# Tuning a minibinder against Hypoxic response protein 1

A tyrosine, the first of an adjacent pair near the end of the chain, offered a broad aromatic ring at the binding site of archaeal Hypoxic response protein 1. The rest of this largely helical site mixed hydrophobic side chains with glutamates and arginines.

Target sequence: MKVKDFMSKKIVSLDINSKLEEVARVMGERRIGSIVITEEGKPKGIITERDMVIKVIAKGLDYRNLKAKDIMSYPLITINKERSLEEAAEVMLTKGIRRLIVMDEKGEMVGIITTSDLARSLAKEENLLLRAIAMYYEEGY

Starting minibinder, 92 residues: GEERLVAFRNRNGRLVFLRVRNAGLSDREIAEVAERAARDEDVSEEELEALGDFILELRAFIRSAKRRGVPEEALRAFLRELAEELKALAAQ

The predicted pose of the binder on its target:
């Protein structure tokens, strides 16, 4: 199973100078948990719903004075689209993160892969654990 | 959440105790979320995220077991039994 087969291809992005209010509004309106932050069209960072809670609300900051660049996570952690879901899970585990930016061989951002996508890859007659074992061993069972 | 404590005899003949964590879900909750996801039924993003966390916990468990010398056959047998238990739980 490859990252490109399970990744979300719909990438929502906002400019690095966007007001944090706009970031939050787009998250809500589009019902998405993360937004890629770009500078001059190039991906620079990512903001998650958890970032809003931890970096702004929990710290008592006035969100009206903040821009995307002030709270985004940087640099981006990426994976090539041709890599396996096992490799994606390994990176998420070792980096302590729940999503990766997916890149093609030309260095272009082509998607986002998340722990939710790992869960979705476990489908059909086989139960979740047998598929997780297969991901680890690269073999069916 | 629930967790399972498991004992293995490693390659050196010693008992090793390891934990399989459910990432804040019960065994039944994991089984039911996985079954709904497999049937393409409504599953909240929060439920899918928790299921994804459980997958990462299993991966961490497997890495720890190998590092501590648990034989591959014993590890595979345990994981297969756990999978069958969760599948049976979802069928109830």
């Amino acid at each position: 199973m490859k990252v490109k087969d399970f990744m979300s291809k719909k990438i929502v992005s906002l400019d690095i100078n966007s007001k944090l209010e706009e970031v939050a509004r787009v998250m809500g309106e589009r019902r998405i948990g993360s937004i890629v932050i770009t500078e001059e069209g190039k991906p620079k960072g990512i903001i998650t719903e958890r970032d809003m809670v931890i970096k702004v609300i929990a710290k008592g900051l006035d969100y009206r004075n903040l821009k995307a660049k002030d709270i985004m996570s940087y640099p981006l952690i990426t994976i090539n689209k041709e890599r396996s879901l096992e490799e994606a899970a390994e990176v998420m585990l070792t980096k302590g993160i729940r999503r990766l930016i997916v890149m093609d061989e030309k260095g272009e951002m082509v998607g986002i892969i998340t722990t939710s996508d790992l869960a979705r890859s476990l489908a059909k007659e086989e139960n979740l654990l047998l598929r997780a074992i297969a991901m680890y061993y690269e073999e069916g069972y | 959440g629930e967790e399972r404590l498991v004992a293995f005899r490693n390659r050196n003949g010693r008992l090793v105790f390891l934990r399989v964590r459910n990432a804040g879900l019960s065994d039944r909750e994991i089984a039911e979320v996985a079954e709904r996801a497999a049937r393409d039924e409504d599953v909240s993003e929060e439920e899918l995220e928790a299921l994804g966390d459980f997958i990462l916990e299993l991966r961490a468990f497997i890495r720890s077991a190998k590092r501590r010398g648990v034989p591959e056959e014993a590890l595979r047998a345990f994981l297969r039994e756990l999978a069958e238990e969760l599948k049976a739980l979802a069928a109830q």

The binder's second helix made most of the initial contacts, including those to that tyrosine, Tyr136, while its third helix lay against target Leu129, Leu130, Ile133 and Tyr137. Every structure and outcome here reflects a computed view of the interface, not a laboratory measurement.

## Step 1: L48W

Predicted affinity for the target after L48W improved greatly. The binder's leucine had rested against target Ser116, Ala119 and Arg120, and tryptophan kept those partners while reaching Ala123. Its broad ring probably covered more of the shallow surface formed by the alanines, although contacts also changed elsewhere. This variant became the running best.

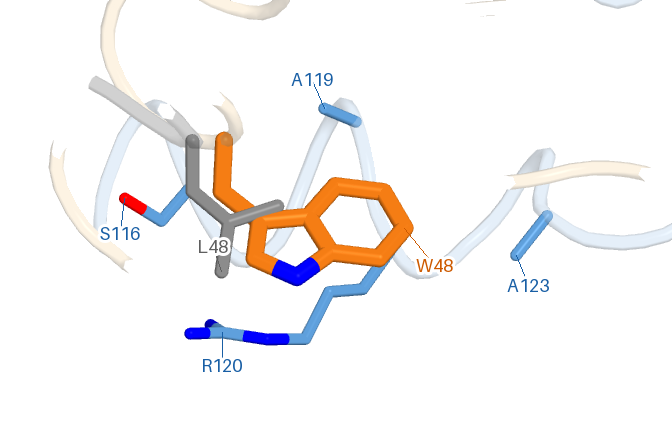
L48W, with the old side chain in gray, the new one in orange, and target Ser116, Ala119, Arg120 and Ala123 in blue. Only one of the repeated predictions is pictured each time, with dashes for its possible hydrogen bonds; the description keeps to bonds found in a majority of the models.

## Step 2: I62L

The mutation modeled here was I62L, and it appeared to impair binding. Both side chains met target Tyr136, so the local contacts did not explain the decline. Farther away, binder Asp40 lost its salt bridge to target Lys124. Ile62 was retained.

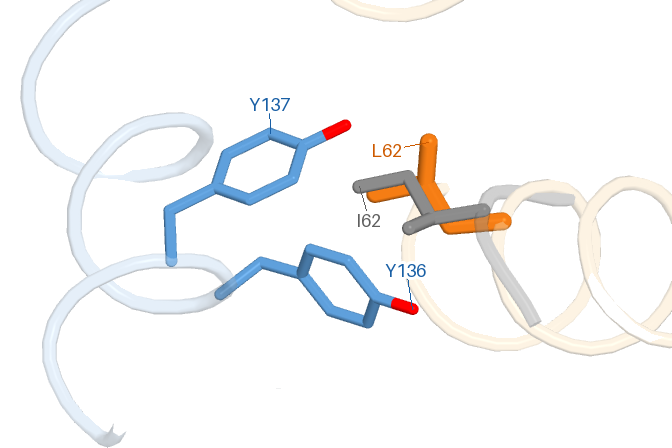
I62L beside target Tyr136 and Tyr137.

## Step 3: A37L

Relative to the running best, A37L was predicted to strongly disfavor complex formation. Binder Ala37, on the first helix, had only grazed target Ala123, Lys124 and Leu128, and the variant could not be placed reliably. Leucine may have been too bulky for this particular arrangement of the interface, and it was not kept.

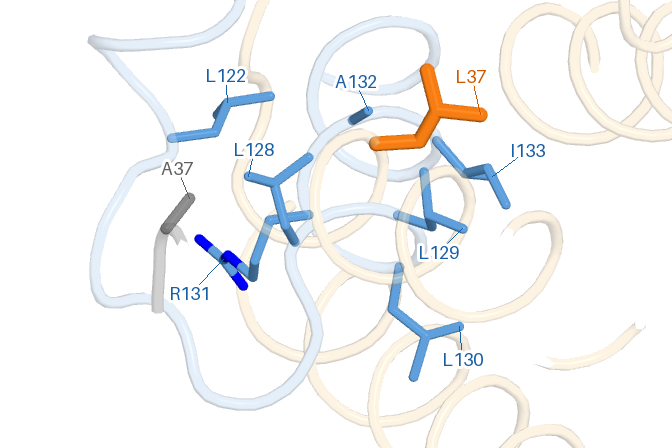
A37L overlaid on the earlier design's pose, near target Leu122, Leu128 and Leu129.

## Step 4: E45D, G52A, R63S

E45D, G52A and R63S gave a much worse predicted binder, with no dependable pose. Binder Glu45 had bonded to target Ser116 and Arg120, Gly52 had sat close to target Thr115 and Ala119, and Arg63 had paired with target Glu90. Shortened polar side chains or crowding from the added methyl could each have been responsible. All were discarded.

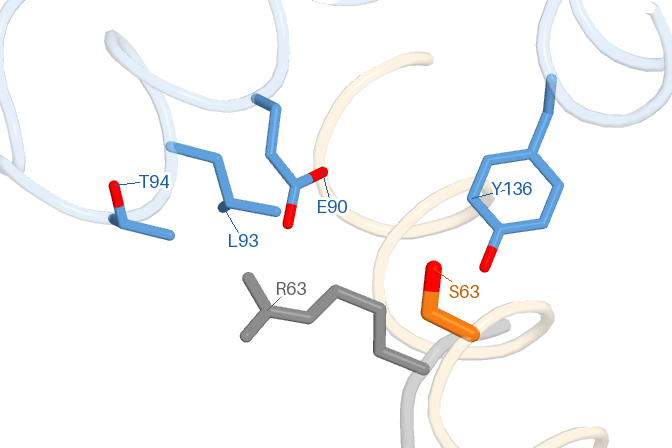
R63S superimposed on the earlier design's pose, with target Glu90, Leu93, Thr94 and Tyr136.

## Step 5: V20L, A38E, R59F

Under V20L, A38E and R59F, computed affinity went up. Binder Phe59 gave up arginine's salt bridge to target Glu90, kept target Ala89 and Tyr136, and added Met135, largely nonpolar company that suits an aromatic ring. Binder Glu38 met target Asn127 and Leu128 and hydrogen-bonded to the latter's backbone, whereas alanine had hardly engaged the target.

Binder position 20, on a strand, made no lasting contact either way. The mutations were carried forward together, and none could be credited alone.

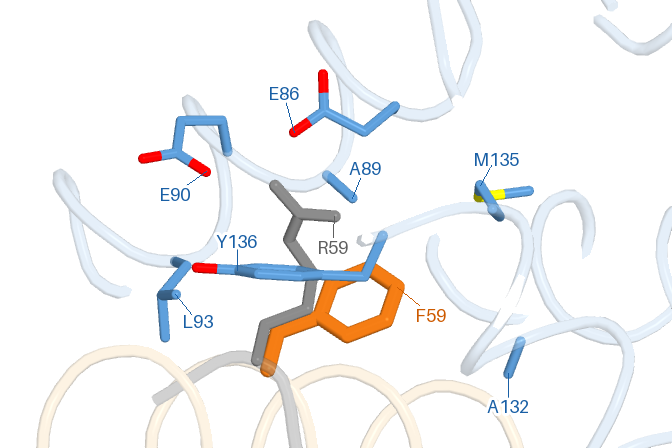
R59F among target Ala89, Glu90, Met135 and Tyr136.

## Step 6: F54M, L56A, K66R

Modeled together, F54M, L56A and K66R appeared to impair binding severely. Binder Met54 lost phenylalanine's contact with target Leu129, and Arg66 only skimmed target Tyr137, where lysine had rested. Binder Ala56 kept target Ala89 but fell short of Met92 and Thr115. Thinner hydrophobic packing along the second helix was a likely cause, and the set was dropped.

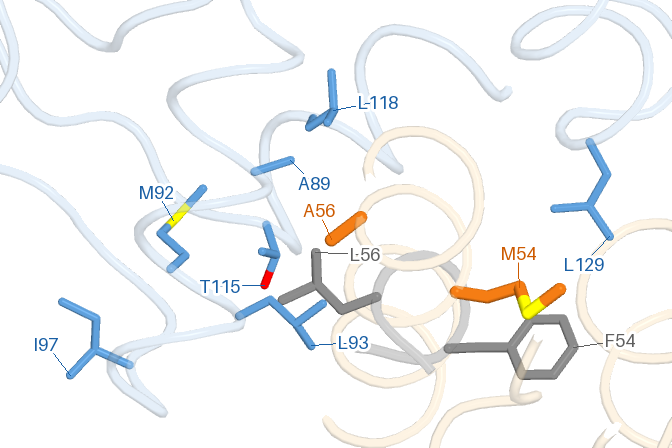
L56A and F54M with target Ala89, Met92, Thr115 and Leu129.

## Step 7: W48L

Relative to the running best, W48L seemed to disfavor the modeled complex. Leucine held target Ser116 and Arg120 but lost Ala119 and Ala123, and binder Ile55 parted from target Ala132. This isolated reversal supported the idea that the ring's wider coverage helped in this background, so Trp48 stayed.

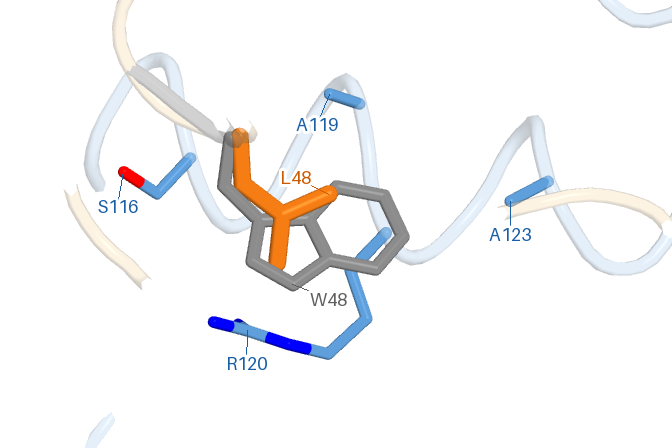
W48L facing target Ser116, Ala119, Arg120 and Ala123.

## Step 8: W48L, F59M, R76A

W48L, F59M and R76A made a worse binder in the prediction. Binder Leu48 again missed the target's alanines, Met59 traded target Met135 and Tyr136 for Glu90 and Leu93, and Ala76 scarcely reached arginine's former partner, target Tyr137. Since W48L had been unfavorable alone, the cost of the others remained unclear. The running best stood.

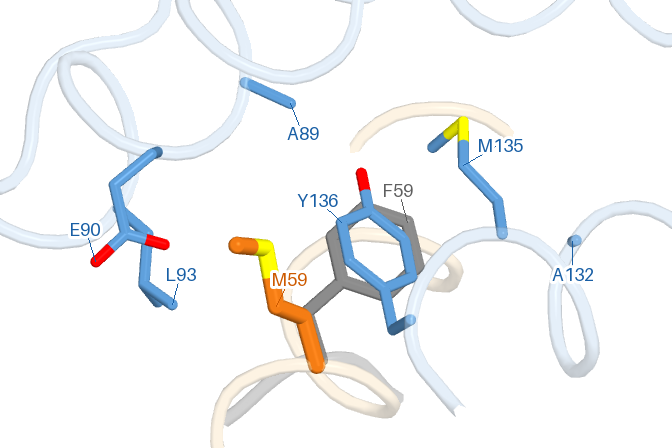
F59M with target Ala89, Glu90, Leu93, Met135 and Tyr136.

## Step 9: A37I, W48G, R63F

Expected affinity after A37I, W48G and R63F was sharply reduced, and no convincing complex emerged. Isoleucine added bulk near target Ala123, glycine removed the ring lying along that same helix, and phenylalanine could not replace the salt bridge to target Glu90. Glycine also tends to destabilize helices. Any of these might have contributed, and none was kept.

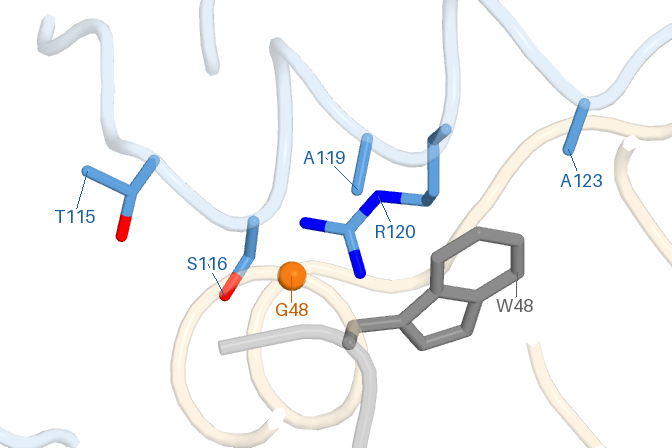
W48G laid onto the earlier design's pose, opposite target Ser116, Ala119, Arg120 and Ala123.

## Step 10: D53F, R76Y, L86V

Under D53F, R76Y and L86V, predicted affinity went down. Binder Asp53 had formed a salt bridge with target Arg98 and a hydrogen bond with Thr115, neither of which phenylalanine could supply. Binder Tyr76 kept target Tyr137 and added Ile133, while binder Val86 still met target Leu129. The polar losses plausibly outweighed the extra packing, and the variant was set aside.

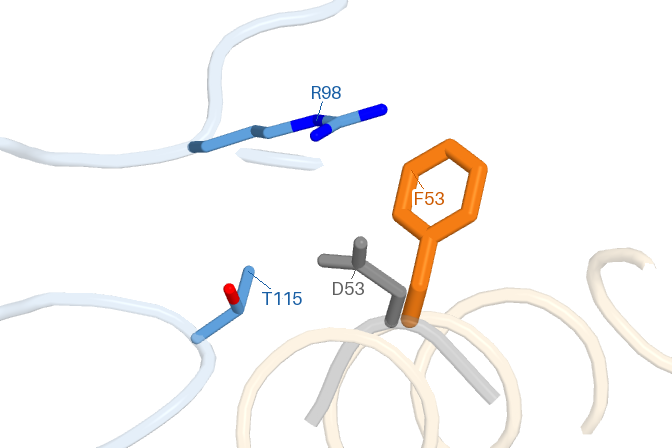
D53F next to target Arg98 and Thr115.

## Step 11: E45S

Computed affinity after E45S was reduced. Glutamate had hydrogen-bonded to target Ser116 and paired with Arg120, whereas serine merely brushed Ser116. Other contacts disappeared too, including the salt bridge from binder Glu49 to target Arg99. The position apparently benefited from glutamate's reach and negative charge, and Glu45 remained.

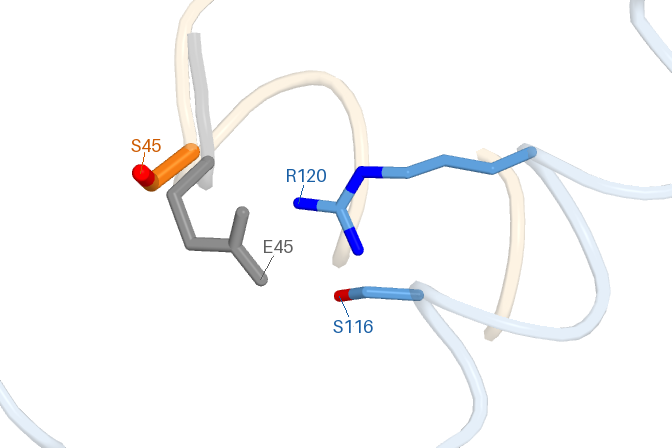
E45S alongside target Ser116 and Arg120.

## Step 12: E38F, E45V, I62H

The next model combined E38F, E45V and I62H, which appeared to weaken binding greatly. The pose shifted, and binder position 38 moved from target Asn127 and Leu128 to the stretch from Ala123 to Glu126. Binder Val45 lost glutamate's polar partners, while His62 stayed on target Tyr136. The shift made individual effects hard to separate, and the running best was unchanged.

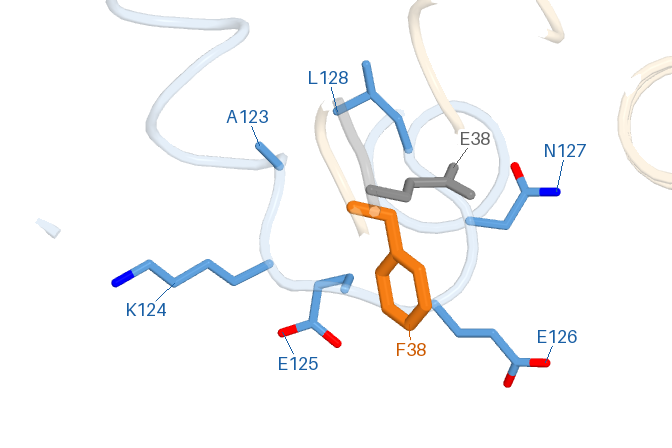
E38F beside the target segment from Ala123 to Leu128.

## Step 13: A37L

Relative to the running best, A37L was now predicted to favor complex formation, and it was adopted. Like alanine, leucine only grazed target Ala123, so its own contacts did not explain the gain. Elsewhere, binder Phe59 gained target Glu86 and Leu128, binder Leu58 gained target Leu129, and binder Glu38 released target Asn127 and Leu128.

The same mutation had fared very poorly in step 3, and only the step 5 mutations separated the two backgrounds. They may have let the interface settle differently around the leucine, which shows why a rejected mutation can deserve another test.

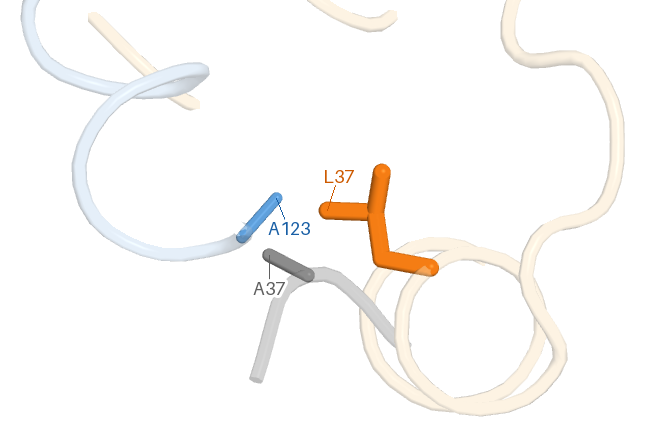
A37L near target Ala123.

## Step 14: A34Q, W48L, L75A

A34Q, W48L and L75A yielded a better predicted binder. Binder Gln34 reached target Leu122, where alanine had made no stable contact. Binder Leu48 kept target Ser116 and Arg120 but lost Ala119, and Ala75 still touched target Tyr137. Binder Leu51, Leu56 and Glu72 also gained target Leu122, Leu118 and Glu138, respectively.

New packing around Leu122 may have offset the missing tryptophan, but nothing here showed that W48L helped by itself. The whole set entered the running best.

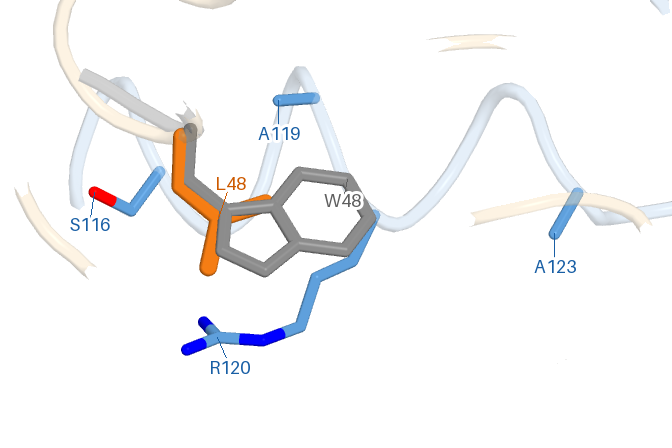
W48L with target Ser116, Ala119, Arg120 and Ala123.

## Step 15: L20V, L37A, F59R

Under L20V, L37A and F59R, modeled affinity fell steeply, leaving no trustworthy pose. Binder Leu20 had made no steady contact and Leu37 only glancing ones, but Phe59 had nestled among target Glu86, Ala89, Leu128, Leu129, Ala132, Met135 and Tyr136. Returning a charge to that mostly hydrophobic pocket was a plausible cause, though not an isolated one. The reversions were rejected.

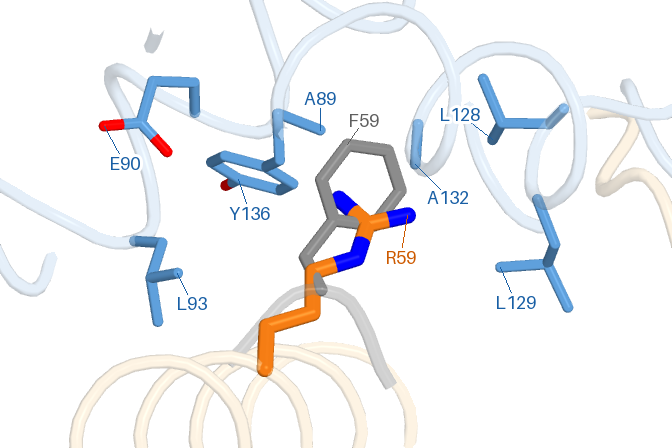
F59R overlaid on the earlier design's pose, among target Ala89, Leu128, Leu129, Ala132 and Tyr136.

## Step 16: R76K

Predicted affinity after R76K was essentially unchanged. Lysine preserved the contact with target Ile133 but not the salt bridge to Glu138, suggesting that this ion pair added little. Binder Glu38 also came near the like-charged target Glu126. The running best kept Arg76.

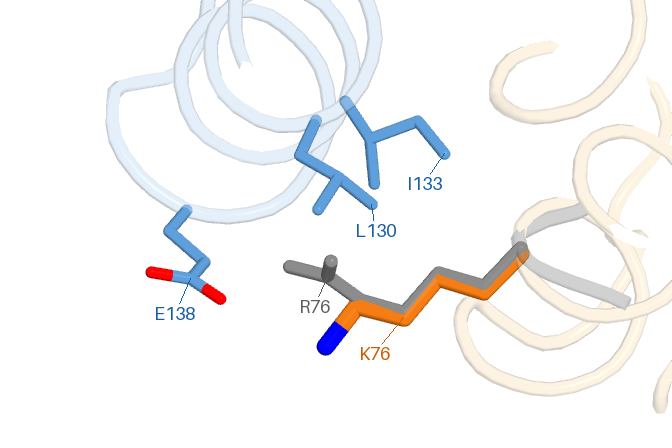
R76K with target Leu130, Ile133 and Glu138.

## Step 17: A75G

When A75G was modeled, it appeared to leave binding about the same. Alanine had leaned on target Tyr137, while glycine made only faint contact with Ile133. That methyl group seemed dispensable, but with no gain, Ala75 stayed.

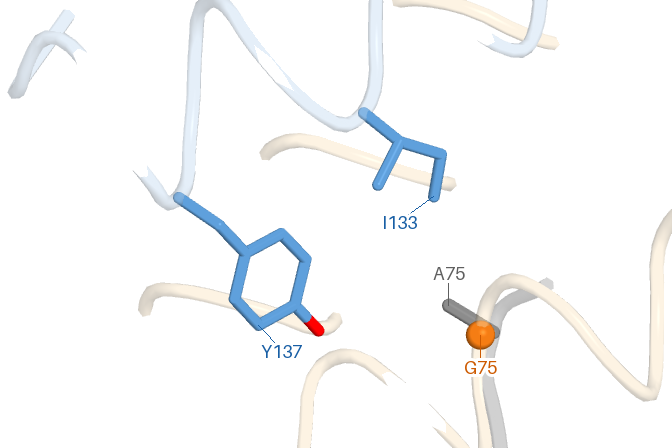
A75G near target Ile133 and Tyr137.

## Step 18: L79K

Relative to the running best, L79K was computed to disfavor complex formation heavily, with no reliable placement on the target. Binder Leu79 had sat against target Leu129 and Ile133. Lysine probably brought a charge into this oily patch with nothing to compensate for it, and it was not adopted.

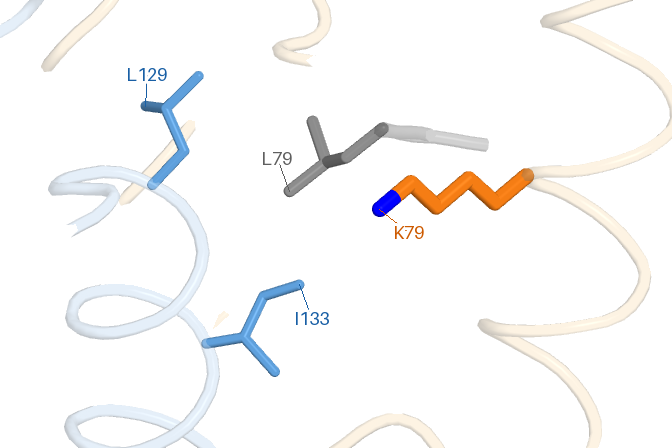
L79K superimposed on the earlier design's pose, against target Leu129 and Ile133.

## What this target wants from a binder

The best design overall came from step 14 and was predicted to bind far better than the start. It carried V20L, A34Q, A37L, A38E, R59F and L75A, with position 48 back at leucine.

Final sequence: GEERLVAFRNRNGRLVFLRLRNAGLSDREIAEVQERLERDEDVSEEELEALGDFILELFAFIRSAKRRGVPEEAARAFLRELAEELKALAAQ

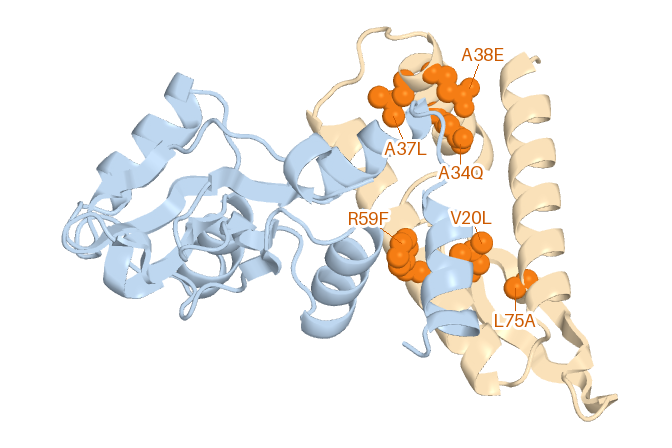
The whole final complex, with the target in pale blue, the binder in pale orange, and side chains that differ from the start as orange spheres.

The predictions favored a hydrophobic face on the binder's second helix, with Phe59 in the pocket by target Tyr136, flanked by Leu51, Ile55, Leu56, Leu58 and Ile62. Binder Leu79 extended that face over target Leu129 and Ile133. Around it they favored complementary charges: binder Glu45 with target Arg120 and, on the weaker evidence of combined mutations, binder Asp53 with target Arg98 and binder Arg63 with target Glu90.

Preferences near target Leu122 and Ala123 depended on context. Binder Trp48 outperformed leucine in direct comparisons, yet Leu48 served alongside Gln34 and Ala75, and Leu37 helped only once Leu20, Glu38 and Phe59 were present. The predictions argued against putting charge into the hydrophobic face, trimming several of its side chains at once, or removing the acidic partners of the target's arginines.